Researcher: What is the target?

Modeller: A glyoxalase from Gammaproteobacteria, possibly just one domain of it.

Researcher: The binder is a nanobody, and these are the sequences.

Target: MREQAENFVMHLLVEDVDAWHRHLSESGLTERFAVRMGDLVDQPWGMREFVLFDPSGVLWHIAQNI

Starting nanobody: QVQLVESGGGLVQAGGSLRLSCAASGRGFYIHDMGWFRQAPGKERDIVAAITGNGKLTYYADSVKGRFTISRDNAKNTVYLQMNSLKPEDTAVYYCNAYYRDKETGRYGDSWGQGTQVTVSS

Predicted complex (target, then binder):
Amino acid sequence: MREQAENFVMHLLVEDVDAWHRHLSESGLTERFAVRMGDLVDQPWGMREFVLFDPSGVLWHIAQNI
Amino acid sequence: QVQLVESGGGLVQAGGSLRLSCAASGRGFYIHDMGWFRQAPGKERDIVAAITGNGKLTYYADSVKGRFTISRDNAKNTVYLQMNSLKPEDTAVYYCNAYYRDKETGRYGDSWGQGTQVTVSS
């Protein structure tokens, strides 16, 4: 917390990002906890990811190598 | 390294408006998520607003919702903060942050601007 810049963005590398996106989308998490979640995107550096802001403003990248 | 140049700060009366700009540059980096933070004297640096790399998702601190708007121009790698209905409590040094990925190493990092003072008089 004290080094907020280093904790502003978090990364989670997963084996199946589409399943993660679907699970989180279907869980009701966004409605229950004010979580803002983006669409899946293929990045130019060879990863497929989506992002979400948690209720405290931490930005999560959930990504799969492709 | 990614370099950030902020502008647009200044002195304004309560109820007024300011627009901050922050241009990011850095050969060899993907410049991605960007945000605005602020630090008032004697306080910790707090998030104000953030925007994702593609511009589609935003976050606002509760204290600024409905008054501040973050946006970006990806052709210019520039993030903006439109600040309306300013209050004395908004007085702080405002810092731009950019999250980036090194194209060669694949490592992530972030950069901070030098800060721009916003002073809201009553």

Where is the site?

Modeller: It spans target strands carrying Val9, His11, Phe53, Leu59 and His61, a helical stretch with Ala5 and Phe8, and loops that include Pro44 and Trp45. Numbering is sequential along each chain, with no antibody scheme. Every structure and binding outcome here is computed rather than measured. Each variant is compared with the template, the best design so far.

Researcher: How would the binder fare with tryptophan in place of Tyr30, in CDR1?

Modeller: Likely on par with the template, which stays. Either ring rests against the target's Pro44 and Trp45, and the larger one finds no new partner.

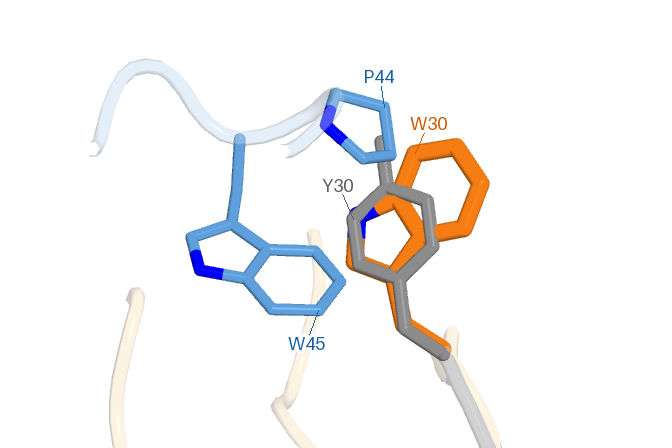
Tryptophan in place of Tyr30 beside target Pro44 and Trp45, with the old side chain gray, the new one orange and target residues blue. Throughout, dashed lines are the polar contacts of just the one model drawn; the discussion ignores those that don't recur across predictions.

Researcher: Does the variant with glutamate in place of His32, also in CDR1, hold on more tightly?

Modeller: The prediction says yes, and it becomes the template. Both histidine and glutamate lie against the target's Trp45, so the contacts leave the gain unexplained.

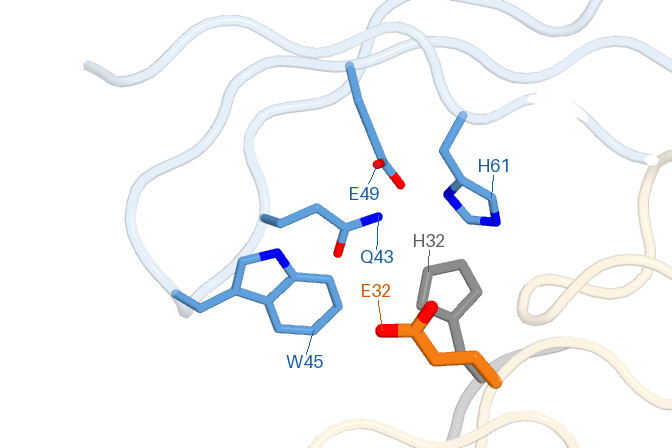
Glutamate in place of His32, with target Gln43, Trp45, Glu49 and His61.

Researcher: Would tyrosine in place of Gly106, in CDR3, help or hurt?

Modeller: It is predicted to help, and we carry it forward. Glycine has no steady contact, whereas tyrosine leans on target Trp45 and hydrogen-bonds to the backbone of target Pro44. That apparently outweighs the binder's Tyr99 losing its packing and hydrogen bond with target His11.

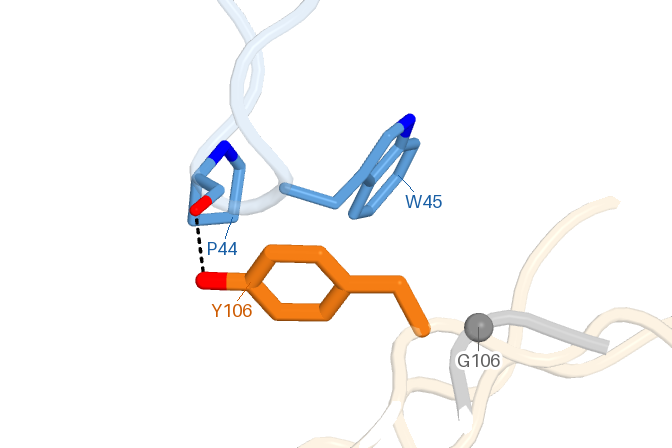
Tyrosine in place of Gly106, with target Pro44 and Trp45.

Researcher: How would isoleucine in place of Glu32 compare?

Modeller: Likely worse than the template. Isoleucine still touches target Trp45, and the binder's Tyr99 regains target His11, but its Tyr106 loses both contacts with the target loop. The cost may therefore be indirect.

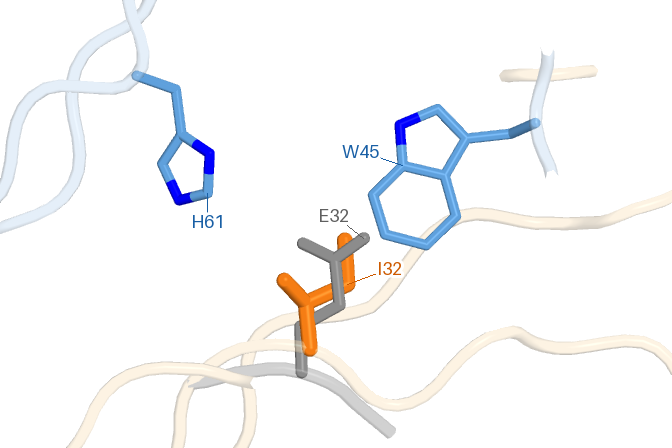
Isoleucine in place of Glu32, with target Trp45 and His61.

Researcher: Does valine in place of Thr52, in CDR2, tighten the hold?

Modeller: Seemingly not; the predicted grip stays similar, so threonine remains. These similarly shaped side chains both sit against target Phe53 and Leu59, suggesting the hydroxyl matters little.

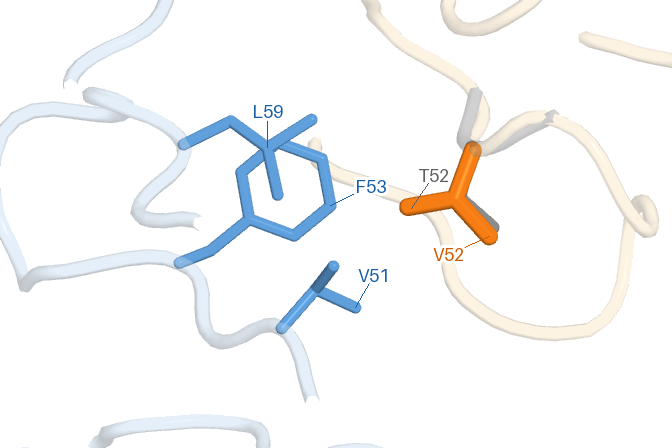
Valine in place of Thr52, with target Val51, Phe53 and Leu59.

Researcher: Would tyrosine in place of Glu32 help or hurt?

Modeller: It is predicted to hurt badly. Tyrosine keeps target Trp45, reaches target His61 and Glu49, and hydrogen-bonds to the latter. Yet the binder's Tyr106 loses its hydrogen bond to target Pro44. As with isoleucine, the mutation may unsettle its neighbours; more contacts need not mean a better design.

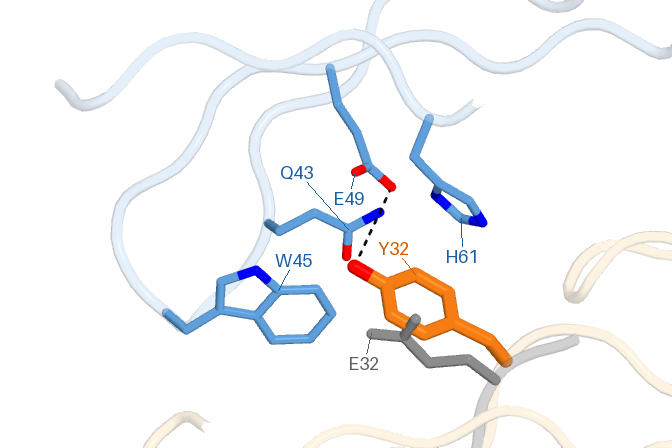
Tyrosine in place of Glu32, with target Gln43, Trp45, Glu49 and His61.

Researcher: How would the binder do with tryptophan in place of Tyr106?

Modeller: Likely about as well, so tyrosine stays. Tryptophan covers target Pro44 and Trp45 without the hydrogen bond. Meanwhile the binder's Tyr30 leaves Pro44, and its Glu32 nears the like-charged target Glu49. Ring packing may make up for those changes.

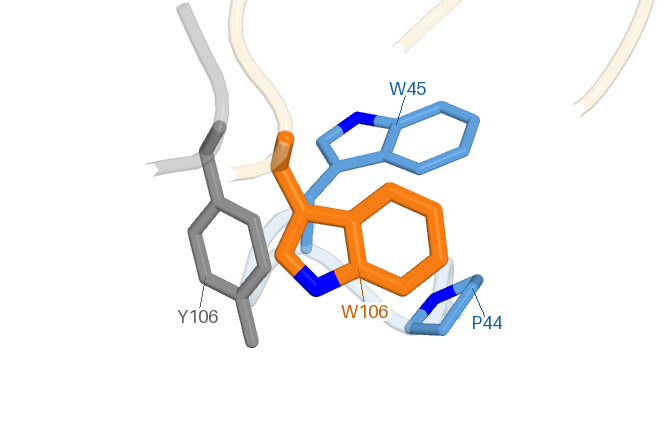
Tryptophan in place of Tyr106, with target Pro44 and Trp45.

Researcher: Does isoleucine in place of Arg101, in CDR3, give a tighter hold?

Modeller: Seemingly not; the modelled grip loosens. Both residues touch target Trp45, and the binder even gains contacts, from Asp33 to target Phe8 and from Tyr99 to target His11. Arginine's long, positive side chain may suit a tryptophan ring better.

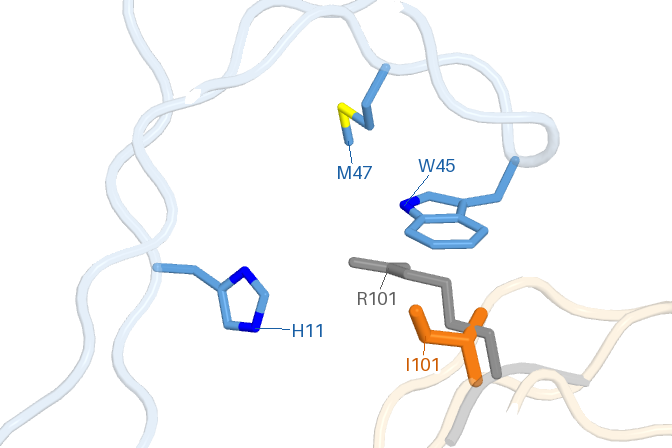
Isoleucine in place of Arg101, with target His11, Trp45 and Met47.

Researcher: Would glutamate in place of Asp33, in CDR1, help or hurt?

Modeller: Hurt, severely, by the prediction. Aspartate sits against target Leu59 and hydrogen-bonds to target His61, whereas the variant cannot be placed reliably on the target. The charge is unchanged, so the extra length may be the problem.

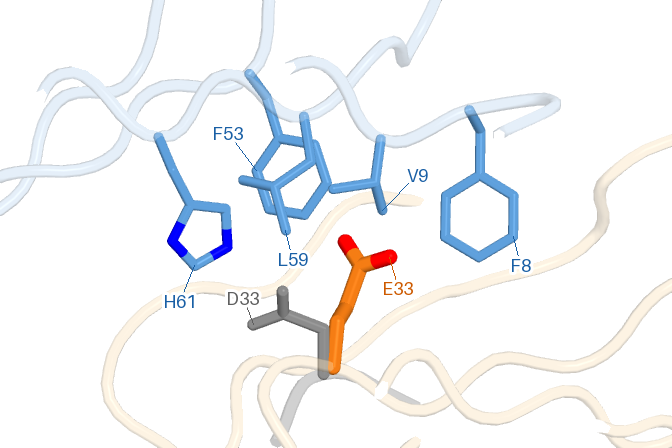
Glutamate in place of Asp33, laid onto the template's pose, with target Phe8, Leu59 and His61.

Researcher: How would proline in place of Arg101 fare?

Modeller: Likely far worse than the template. Arginine lies against target Trp45, but with proline no dependable binding arrangement emerges. Proline removes the long side chain and constrains the backbone, possibly reshaping CDR3.

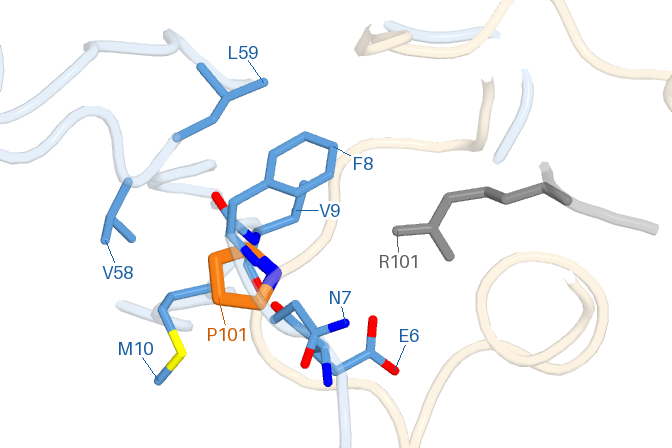
Proline in place of Arg101, laid onto the template's pose, with target Phe8, Val9 and Leu59.

Researcher: Does the variant with tyrosine in place of Thr58, in CDR2, hold more tightly?

Modeller: Seemingly not; its computed grip is similar, and we keep threonine. Either residue only grazes target Arg36 and Phe53. The binder's Trp112 picks up target Ala5, to no evident benefit.

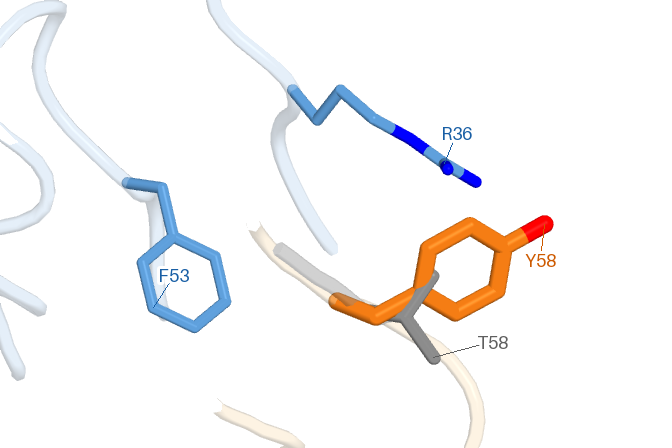
Tyrosine in place of Thr58, with target Arg36 and Phe53.

Researcher: Would tryptophan in place of Tyr99, in CDR3, help or hurt?

Modeller: Neither, really, in the prediction, so the template stands. Both rings meet target Phe8 and Val9, and the binder's Trp112 again reaches target Ala5. Extra bulk seems tolerated but unrewarded.

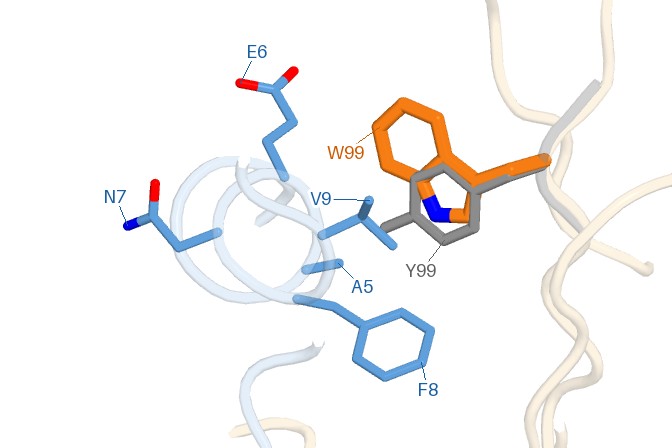
Tryptophan in place of Tyr99, with target Ala5, Phe8 and Val9.

Researcher: How would the binder fare with methionine in place of Asp110, in CDR3?

Modeller: Likely better, and this becomes the template. Aspartate has no stable partner, while methionine settles against Ala5 in the target's helix. A flexible, nonpolar side chain plausibly suits that methyl group better than a carboxylate does.

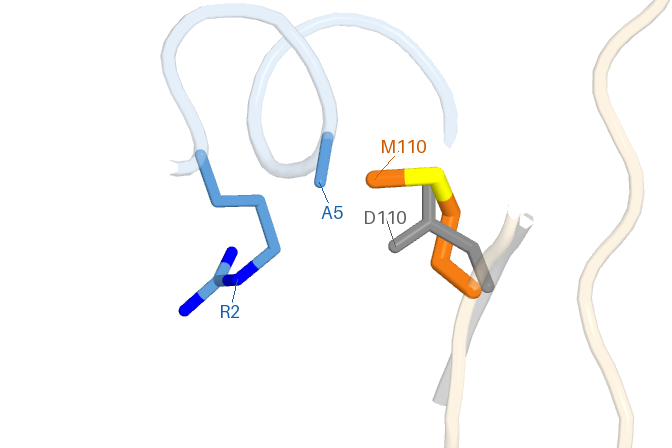
Methionine in place of Asp110, with target Arg2 and Ala5.

Researcher: Does serine in place of Gly35, in CDR1, strengthen the hold?

Modeller: Seemingly not; the predicted grip weakens. Both barely reach target Phe8, but with serine the binder's Tyr99 loses contact with that ring. Glycine may leave room that even a small polar side chain disturbs.

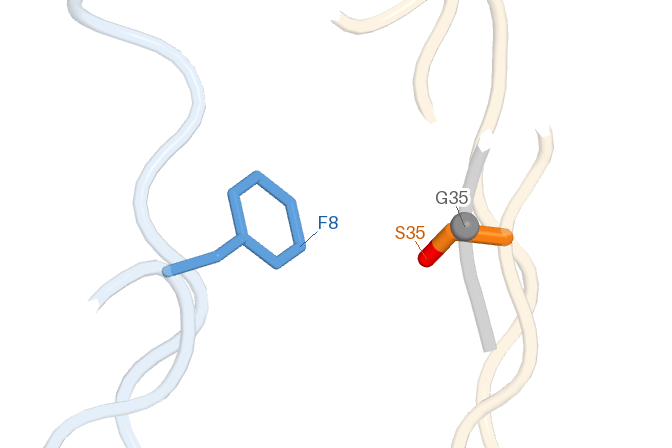
Serine in place of Gly35, with target Phe8.

Researcher: Would glycine in place of Tyr59, in CDR2, help or hurt?

Modeller: It is expected to hurt. Tyrosine covers target Phe53, Ser56 and Gly57, while glycine merely brushes Phe53. The binder's Thr52 also loses Phe53, and its Leu57 loses target Val51. A new backbone hydrogen bond from binder Thr58 to target Arg36 apparently cannot replace that packing.

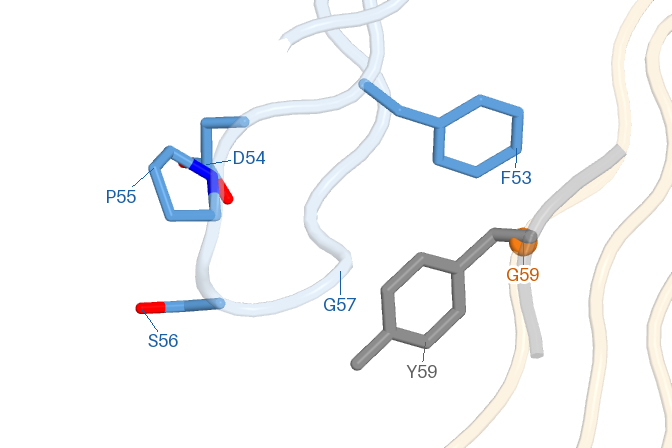
Glycine in place of Tyr59, with target Phe53, Ser56 and Gly57.

Researcher: How would alanine in place of Tyr99 compare?

Modeller: Likely level with the template, which we retain. Alanine gives up the ring's contacts with target Phe8 and Val9, but the binder's Met110 now reaches Val9, perhaps compensating. The ring looks dispensable here.

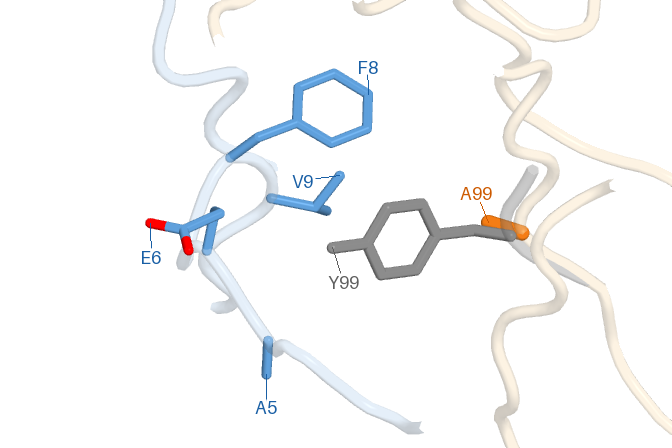
Alanine in place of Tyr99, with target Ala5, Phe8 and Val9.

Researcher: Does the variant with alanine in place of Arg101 grip more tightly?

Modeller: Seemingly not; its predicted hold is much looser. Alanine still touches target Trp45, though a methyl group offers far less surface than arginine. Elsewhere, binder Thr58 gains a backbone hydrogen bond to target Arg36, and binder Leu57 loses target Val51.

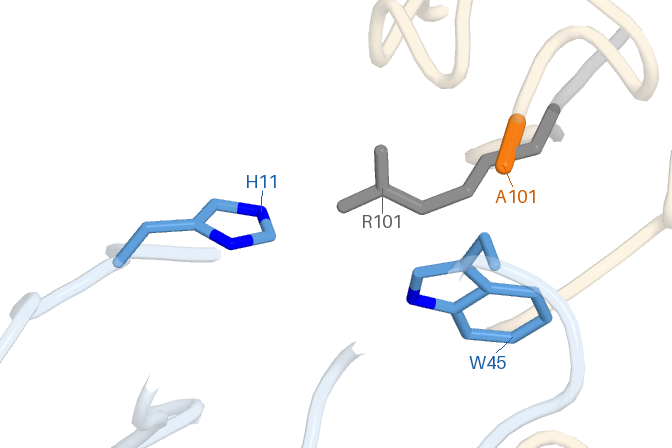
Alanine in place of Arg101, with target His11 and Trp45.

Researcher: Would asparagine in place of Asp33 help or hurt?

Modeller: It is predicted to hurt greatly. Where aspartate engages target Leu59 and His61, asparagine leaves the complex without a trustworthy pose. Glutamate keeps the charge and asparagine the size, so the position seems to need both.

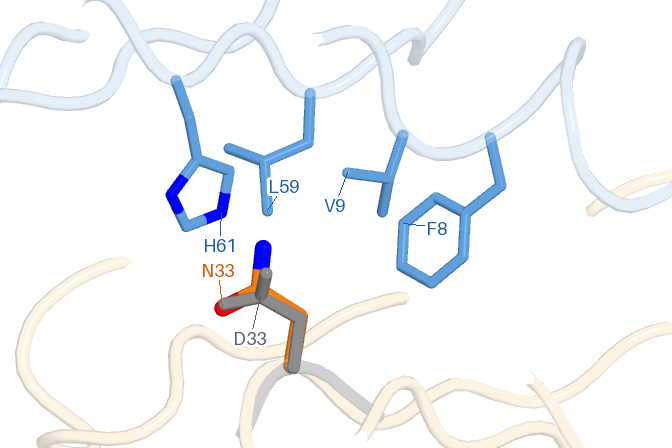
Asparagine in place of Asp33, laid onto the template's pose, with target Phe8, Leu59 and His61.

Researcher: How would the binder fare with aspartate in place of Arg101?

Modeller: Likely far worse. Contact with target Trp45 persists, so touching it is evidently not enough. Every replacement tried is shorter and lacks the positive charge, and either loss could be responsible.

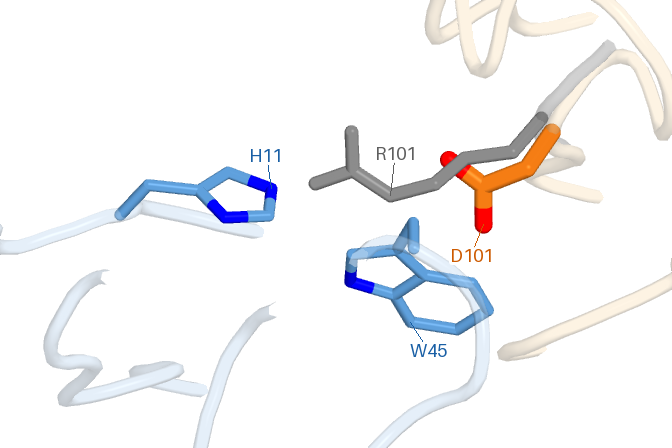
Aspartate in place of Arg101, with target His11 and Trp45.

Researcher: Which design comes out best overall?

Modeller: The one with glutamate in place of His32, tyrosine in place of Gly106 and methionine in place of Asp110. It is predicted to bind far better than the starting nanobody, with moderate confidence in the modelled interface.

Final nanobody: QVQLVESGGGLVQAGGSLRLSCAASGRGFYIEDMGWFRQAPGKERDIVAAITGNGKLTYYADSVKGRFTISRDNAKNTVYLQMNSLKPEDTAVYYCNAYYRDKETYRYGMSWGQGTQVTVSS

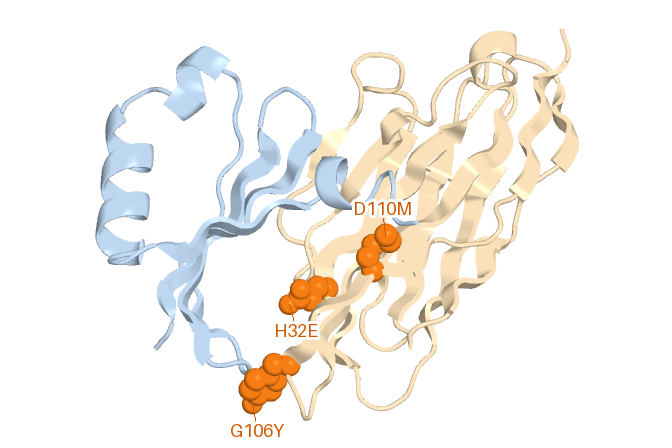
The whole final complex, with the target pale blue, the binder pale orange and side chains that differ from the start as orange spheres.

Researcher: What does this target want from a binder?

Modeller: Around the target's Pro44 and Trp45, the predictions favor aromatic rings at binder positions 30 and 106, arginine at 101 and glutamate at 32. They favor aspartate specifically at 33, facing target Leu59 and His61. Target Phe53 is best covered by tyrosine at 59, alongside threonine or valine at 52. Near the target's helix, they favor methionine at 110 against Ala5 and glycine at 35 beside Phe8. Binder positions 58 and 99 tolerate the changes tried.

The predictions argue against shorter or acidic replacements for the binder's Arg101, even conservative changes to its Asp33, isoleucine or tyrosine at 32, serine at 35 and removing the ring at 59.